Biochemist: The target is an L,D-transpeptidase from Rhodobacterales: MDEIIIAVVDKSDQKLHLYENGLKKYSWEVSTARKGKVTPTGTWNAQWLSKHHKSSIYNNAPMPYSIFYHGNFAIHGTDQISRLGMPASSGCVRLHPENAAVLYAMVEQVGKSNFAVRVID

The binder is a nanobody, numbered sequentially, that starts as: QVQLVESGGGLVQAGGSLRLSCAASGSISDILITGWYRQAPGKQRELVATIIAPTGIKYADSVKGRFTISRDNAKNTVYLQMNSLKPEDTAVYYCRHSILRDLRFEDYWGQGTQVTVSS

Backbone model:
């Protein structure tokens, strides 16, 4: 089976819409960049995955289930669940950790080249 | 409205090469998946090669190492370079584009181009 996963991050509604083989499977709340920061628009495949990623800048803050897709920009889990649905990050796409785990597992299963992130305004 | 036009098919001897082209016109800025499918008489349509934007490429096992998919974004054209052709590659080849509009996927297909590989 050829599995294709597309994650569409809609900054205007702060949601990630996940499609499997063209069918919308999930619609999850996210946090993208807060005012003064940017989550760039565009389309990318996954570059590298880090299940237990930690920020090297601030106290090894956890970024569970990180999927890096464009330079330092990633989709990852966050413990700041109360802020999901509003722009709150420095540029990354934050997900509830349970949803990040689901996405991470799906990307591992299909392979990085069968996954794309599309960020739209 | 999106229109897809395939070209480059024809008759070729086994071992030969062909290059298929699929030119797209219309509102195509949101293409996420593009590729080539083929259908031989009495068989189901099967995937040959796809590009999942921007650089994800997948080939059917039967064509790996012989076929190469590529895209010229400036010309809105996708290509299929077919080398070392076999009689089993004989089929109508279809171009497909999947476009995401209003959070919905819309699939567009060309009319097809015949490829015939003689032994």
């Amino acid at each position: 089976m050829d599995e294709i996963i597309i994650a569409v991050v809609d900054k205007s509604d702060q949601k990630l819409h996940l499609y499997e083989n063209g069918l919308k499977k999930y619609s999850w709340e996210v946090s993208t960049a807060r005012k003064g920061k940017v989550t760039p628009t565009g389309t990318w495949n996954a570059q590298w995955l880090s299940k237990h990623h930690k920020s090297s800048i601030y106290n090894n803050a956890p970024m569970p289930y990180s999927i890096f897709y464009h330079g330092n920009f990633a989709i990852h889990g966050t413990d700041q669940i109360s802020r999901l649905g509003m722009p709150a990050s420095s540029g990354c796409v934050r997900l509830h950790p349970e949803n990040a785990a689901v996405l991470y597992a799906m990307v591992e299963q299909v392979g990085k080249s069968n996954f794309a992130v599309r960020v739209i305004d | 409205q999106v229109q897809l036009v395939e070209s480059g098919g024809g008759l070729v001897q086994a071992g030969g090469s062909l290059r298929l082209s699929c030119a797209a016109s219309g509102s195509i800025s949101d293409i996420l998946i593009t590729g080539w499918y083929r259908q031989a008489p009495g068989k189901q349509r099967e995937l040959v090669a796809t590009i999942i934007a921007p650089t994800g490429i997948k080939y059917a096992d039967s064509v790996k190492g012989r076929f190469t998919i590529s895209r010229d974004n400036a010309k809105n054209t996708v290509y299929l370079q077919m080398n070392s052709l076999k009689p089993e590659d004989t089929a109508v080849y279809y171009c497909r584009h999947s476009i995401l509009r209003d959070l919905r996927f819309e699939d567009y297909w060309g009319q097809g181009t015949q490829v015939t590989v003689s032994s």

How does it sit?

Structural biologist: Mostly across the target's strands. The binder's CDR1 meets Ile4 and Arg118, its CDR2 runs along Thr43 to Asn45 and reaches Asp2 and Asn114, and its CDR3 covers Ile6, Val8 and Tyr19. Every structure and binding effect here comes from computation rather than experiment.

Biochemist: In CDR2, Ile52 contacts target Ile4 and Asn114, with a backbone hydrogen bond to Asn45. Would you rate Ile52Met positive, negative or null for affinity?

Structural biologist: Negative, by the prediction. Methionine loses that bond but also reaches target Ile6, Phe115 and Ala116. The contacts don't settle why it does worse; its flexible chain may be costly to hold still.

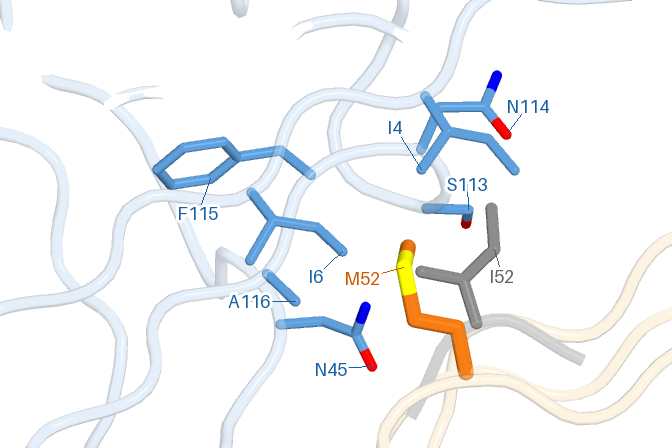
Ile52Met near target Ile4, Ile6 and Phe115, with the old side chain gray, the new one orange and target residues blue. Throughout, dashed lines are the polar contacts of just the one model drawn; the text follows the consensus of the predictions, so the two can differ.

Biochemist: Is Ile52Leu, replacing the same isoleucine, an upgrade for binding?

Structural biologist: Yes, a predicted upgrade, and it becomes the working design. Leucine makes the same contacts as methionine, while binder Leu32 and Ile33 gain target Ile6. A less flexible chain that branches farther out than isoleucine probably suits this hydrophobic patch.

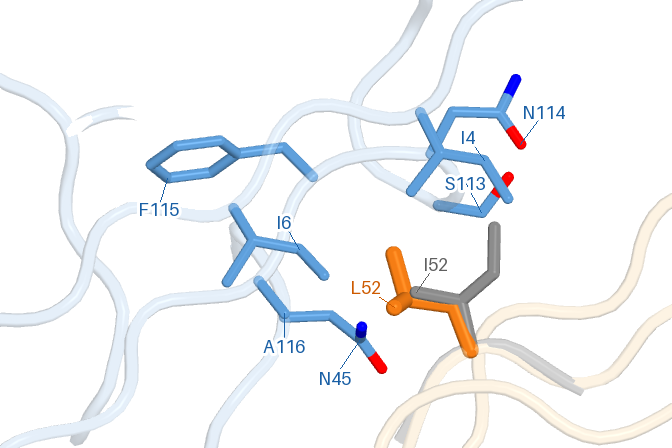
Ile52Leu near target Ile4, Ile6 and Phe115.

Biochemist: Leu32 in CDR1 now lies against target Ile6 and Arg118. What's Leu32Ile likely to do to binding?

Structural biologist: Likely enhance it, so we keep it. Isoleucine has the same partners. Binder Ile31 gains a backbone hydrogen bond to target Arg118 and binder Leu103 reaches target Val8, though Ile33 loses its Ile6 contact. Branching near the backbone may seat the loop better.

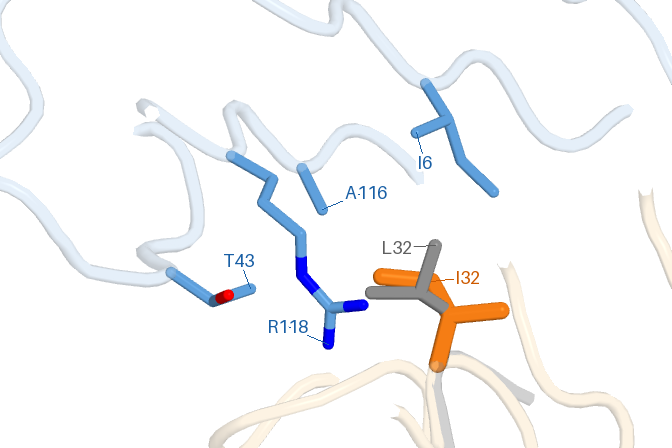
Leu32Ile near target Ile6 and Arg118.

Biochemist: Its neighbor Ile33 rests on target Ile4. Does Ile33Ser sacrifice binding strength?

Structural biologist: Yes, predicted strength drops. Serine only grazes Ile4, and a small polar group is probably poor cover for that hydrocarbon side chain.

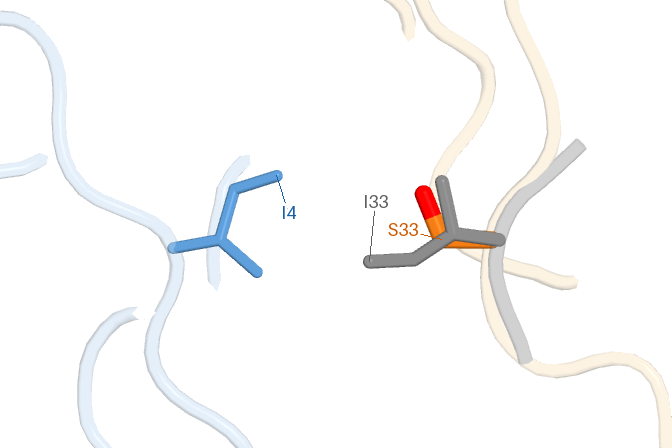
Ile33Ser beside target Ile4.

Biochemist: What is the expected outcome of Leu52Asp/Gly56Asp/Leu100Tyr? Leu52 fills its hydrophobic patch, both its backbone and Gly56's currently bond to target Asn45, and Leu100 in CDR3 touches target Val8.

Structural biologist: Probably greatly diminished binding. The mutant can't be placed reliably, so there are no new contacts to read. Burying a charge at 52 is a plausible cause, but these mutations can't be judged separately.

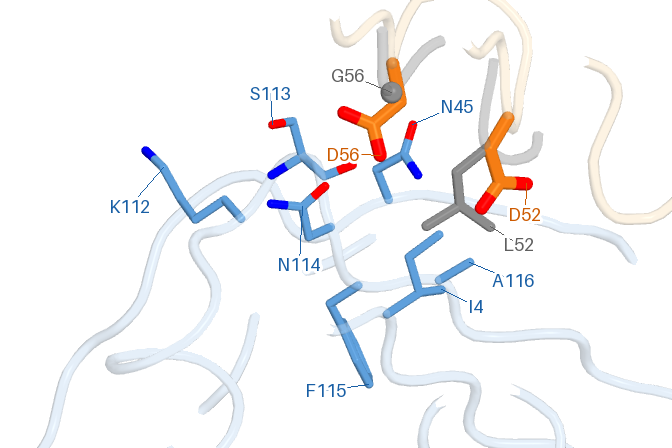
Leu52Asp/Gly56Asp overlaid on the earlier design's pose, near target Ile4, Asn45 and Phe115.

Biochemist: Ala53 in CDR2 also makes a backbone hydrogen bond to target Asn45. How would you rate Ala53Gly?

Structural biologist: Positive, most likely, and it joins the working design. Glycine loses the bond and merely brushes target Thr43 and Asn45, so contacts don't explain the gain. Its backbone freedom may ease the turn.

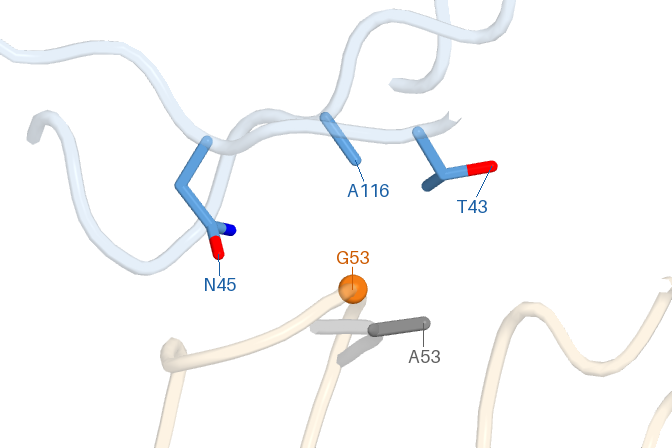
Ala53Gly near target Thr43, Asn45 and Ala116.

Biochemist: Ile33 now has no consistent partner on the target. Is Ile33Leu an upgrade?

Structural biologist: No, it's predicted to be a sideways move, so isoleucine stays. Leucine does settle against target Ile4, but the two hydrophobic side chains seem to serve about equally.

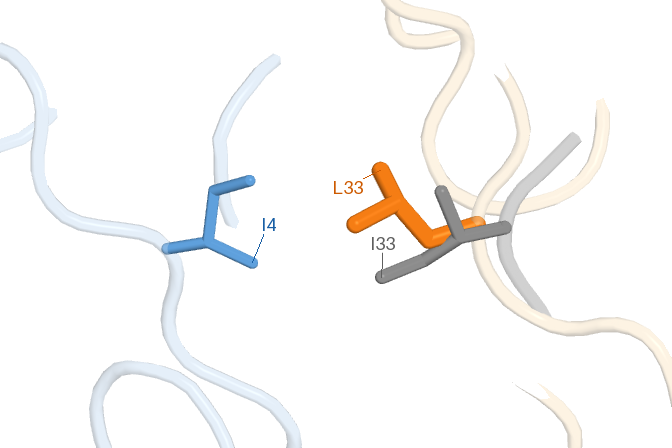
Ile33Leu beside target Ile4.

Biochemist: Thr55 in CDR2 hydrogen-bonds to target Asn45 through both backbone and side chain. What's Thr55Ser likely to do?

Structural biologist: Likely nothing to binding, and we leave it out. Serine keeps the hydroxyl and the bonds, suggesting that threonine's methyl adds little.

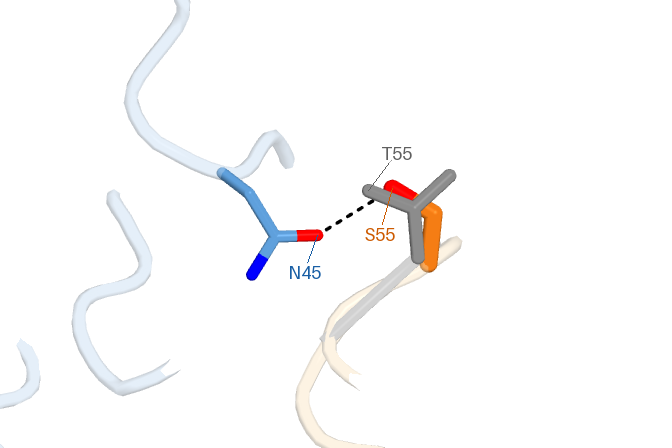
Thr55Ser beside target Asn45.

Biochemist: Take Ile33Leu/Lys58Arg/Ser98Leu. Lys58 in CDR2 lies against target Asp2 and bonds to its backbone, while Ile33 and CDR3's Ser98 make no lasting target contact. Is strength sacrificed?

Structural biologist: No, predicted strength improves, and all three carry forward. Leu33 skims target Ile4, Arg58 skims Asp2, Glu3 and Asn114, and Leu98 still has no regular partner. Binder Leu103 even loses its backbone bond to target Tyr19. The contacts offer no explanation, and no single mutation earns the credit.

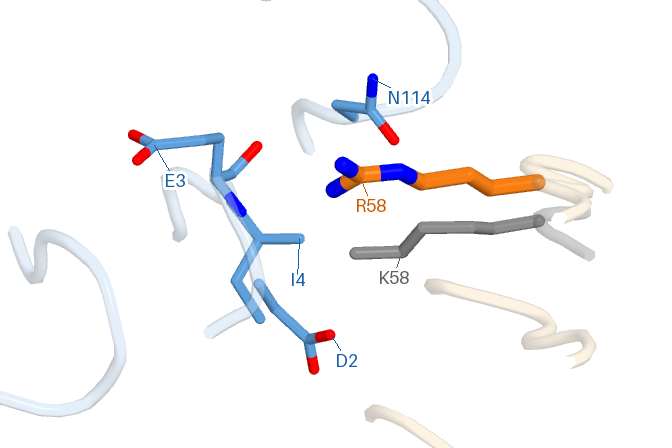
Lys58Arg near target Asp2, Glu3 and Asn114.

Biochemist: What do you expect from Leu33Gln/Leu100Val/Leu103Arg? Leu33 is just within reach of target Ile4, Leu100 now leans on Arg118, and Leu103 in CDR3 covers Val8.

Structural biologist: Probably much weaker binding. Gln33 and Val100 keep their partners, but Arg103 leaves Val8 for a salt bridge to target Asp10 and a hydrogen bond to Ser12. Binder Asp30 and Arg58 also gain salt bridges. However, target Arg118 loses its backbone bonds with binder Asp30 and Ile31 and its contact with Ile32. The new charge pairs apparently don't compensate, though I can't single out a mutation.

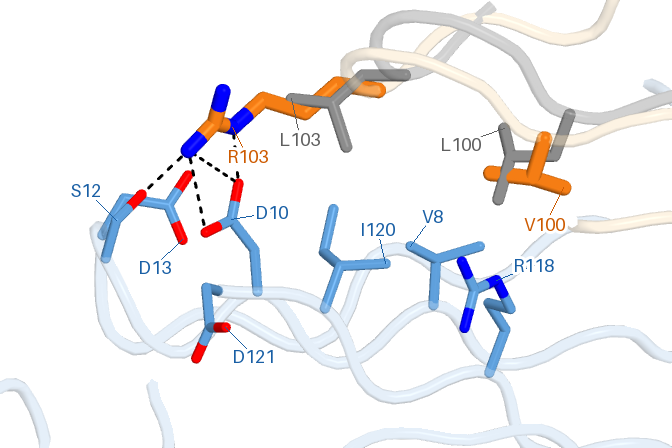
Leu103Arg/Leu100Val near target Val8, Asp10, Ser12 and Arg118.

Biochemist: How would you rate Leu33Gly, given leucine's light contact with target Ile4?

Structural biologist: Negative for predicted affinity. Glycine only brushes target Met1, and binder Ile31 loses its bond to Arg118, although Ile32 gains target Thr43 and Leu103 regains Tyr19. As with serine, removing hydrophobic bulk may leave CDR1 less well supported.

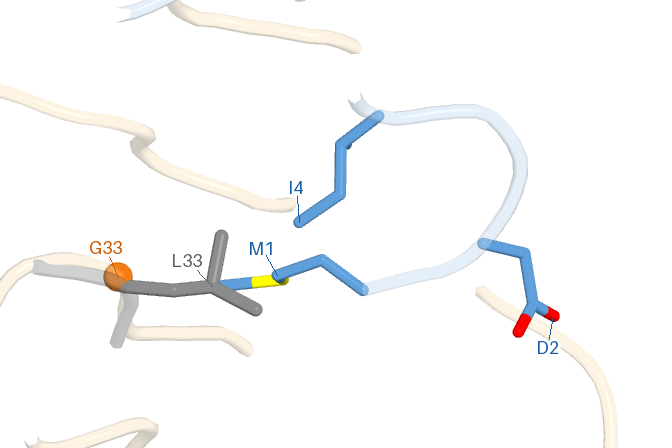
Leu33Gly near target Met1, Asp2 and Ile4.

Biochemist: Thr55 still bonds to target Asn45. Is Thr55Ser an upgrade in this newer background?

Structural biologist: No, the prediction is again sideways, so threonine remains. The Asn45 bonds persist, and binder Leu47 gains contact with target Asp2. Binder Ile31 loses its bond to Arg118, so that bond alone is probably not decisive.

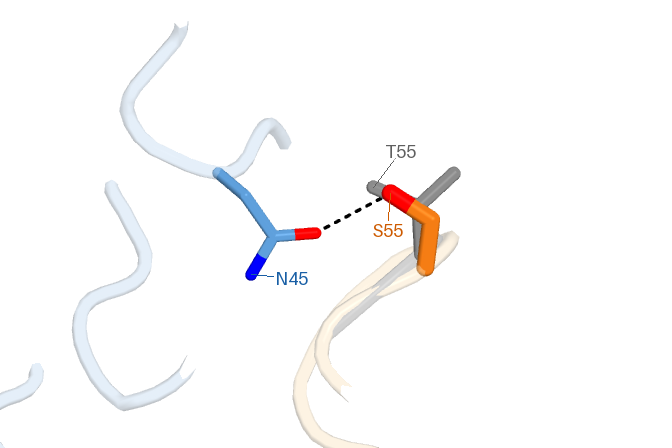
Thr55Ser beside target Asn45.

Biochemist: Arg58 sits loosely by target Asp2, Glu3 and Asn114. What's the reversion Arg58Lys likely to do?

Structural biologist: Likely nothing to binding; arginine stays. Lysine lies against Asp2, while binder Ile32 slips off target Arg118. Either positive residue seems acceptable by this acidic loop, which argues against arginine driving the earlier triple mutant's gain.

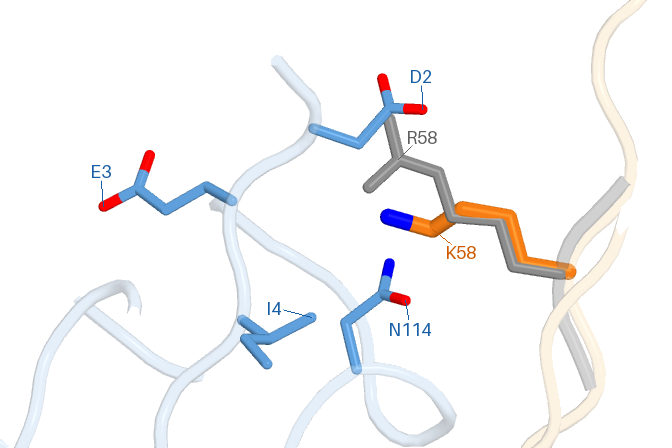
Arg58Lys near target Asp2, Glu3 and Asn114.

Biochemist: Leu52 touches target Ile4, Ile6, Asn114, Phe115 and Ala116, and bonds to Asn45. Does going back with Leu52Ile sacrifice strength?

Structural biologist: Yes, a great deal of predicted strength. Isoleucine keeps Ile4, Asn114 and the backbone bond, but loses Ile6, Phe115 and Ala116. The two are isomers, so shape is the likely difference: leucine carries its bulk farther into the patch.

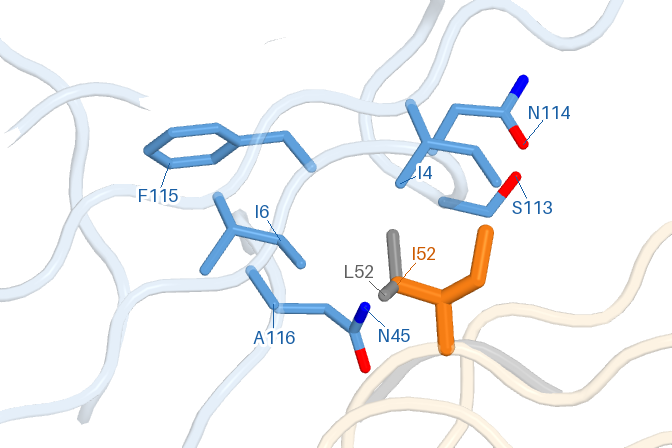
Leu52Ile near target Ile4, Ile6, Phe115 and Ala116.

Biochemist: What is the expected outcome of Gly53Asp/Thr55Lys/Leu100Pro? Gly53 grazes target Thr43, Asn45 and Ala116, Thr55 bonds to Asn45, and Leu100 rests on Arg118.

Structural biologist: Probably severely diminished binding, with no trustworthy placement on the target. Charged side chains could crowd the CDR2 turn, lysine lacks the hydroxyl, and proline could distort CDR3. Any of these might contribute.

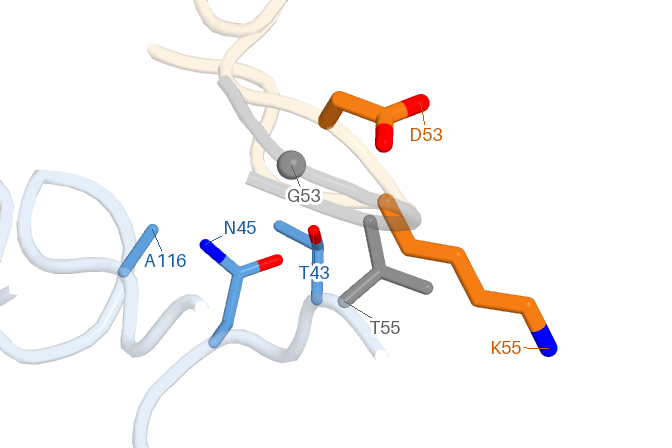
Gly53Asp/Thr55Lys near target Thr43, Asn45 and Ala116.

Biochemist: How would you rate changing only that leucine against target Arg118, with Leu100Met?

Structural biologist: Negative, most likely. Methionine adds contacts with target Val8 and Ile120, but binder Asp30 and Ile31 lose their backbone bonds to Arg118, with Asp30 forming a salt bridge instead. The longer chain may disturb how Arg118 meets CDR1.

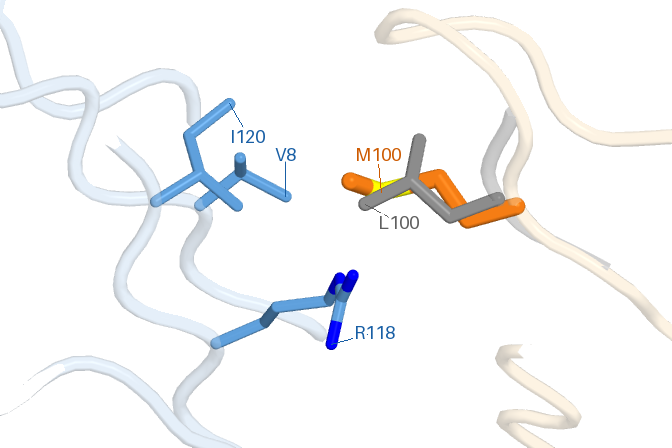
Leu100Met near target Val8, Arg118 and Ile120.

Biochemist: Ile32 spans target Ile6 and Arg118. Is Ile32Val an upgrade?

Structural biologist: No, a predicted downgrade. Valine keeps Ile6 but loses Arg118, and the same CDR1 backbone bonds go. Salt bridges from binder Asp30 and Arg58 and a bond from Leu103 to target Tyr19 don't make up for it. Valine has the early branch but is probably too short.

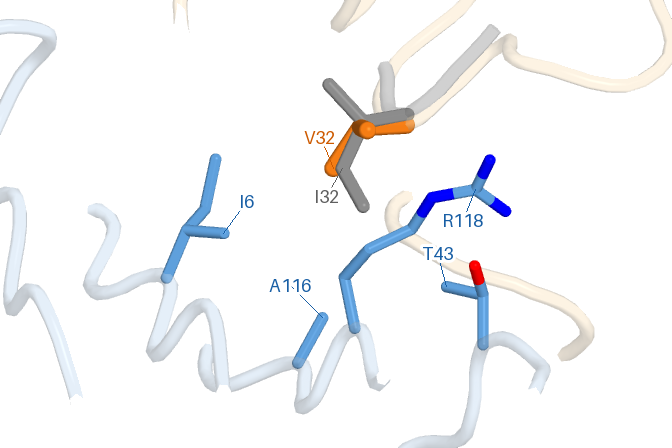
Ile32Val near target Ile6 and Arg118.

Biochemist: Phe105 in CDR3 sits against target Ile6 and Tyr19. What's Phe105Tyr likely to do to binding?

Structural biologist: Likely diminish it. Tyrosine keeps both partners and adds target Gly22, and binder Leu103 regains its Tyr19 bond. The contacts don't account for the loss, though the hydroxyl may be partly buried without a partner.

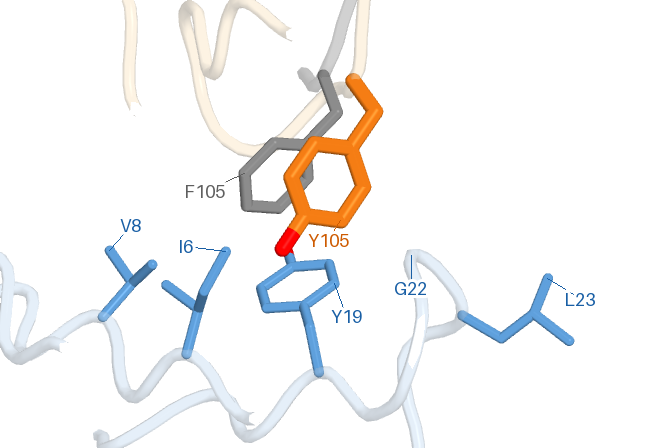
Phe105Tyr near target Ile6, Tyr19 and Gly22.

Biochemist: Which design comes out best overall?

Structural biologist: The one carrying Leu32Ile/Ile33Leu/Ile52Leu/Ala53Gly/Lys58Arg/Ser98Leu. It is predicted to bind far better than the start, with a confidently modelled interface: QVQLVESGGGLVQAGGSLRLSCAASGSISDIILTGWYRQAPGKQRELVATILGPTGIRYADSVKGRFTISRDNAKNTVYLQMNSLKPEDTAVYYCRHLILRDLRFEDYWGQGTQVTVSS

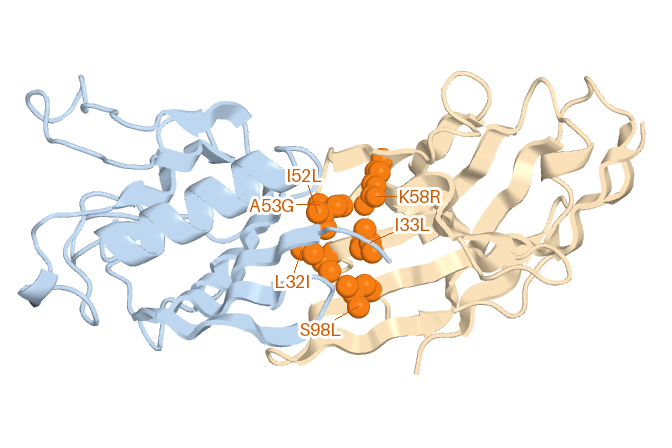
The final complex, with the target pale blue, the binder pale orange and side chains that differ from the start as orange spheres.

Biochemist: So what does this target want from a binder?

Structural biologist: The predictions favor well-shaped hydrophobic side chains over its strands. The clearest case is binder Leu52, in the patch around target Ile4, Ile6 and Phe115. Ile32 spans target Ile6 and Arg118, Leu100 flanks Arg118, Leu103 covers Val8, and Phe105 meets Ile6 and Tyr19.

They also favor backbone hydrogen bonds from CDR1 to target Arg118 and from CDR2 to Asn45, with glycine at binder position 53, a small hydroxyl side chain at 55, and Pro54 against target Thr43 and Trp44. Binder position 33 accepts isoleucine or leucine, and 58 lysine or arginine.

They disfavor methionine at 52 or 100, isoleucine at 52, smaller residues at 32 or 33, and tyrosine at 105. Adding charges to CDR2 or at 103 looks risky, though that evidence comes only from combined mutations. Extra contacts or salt bridges alone are no guarantee of better predicted binding.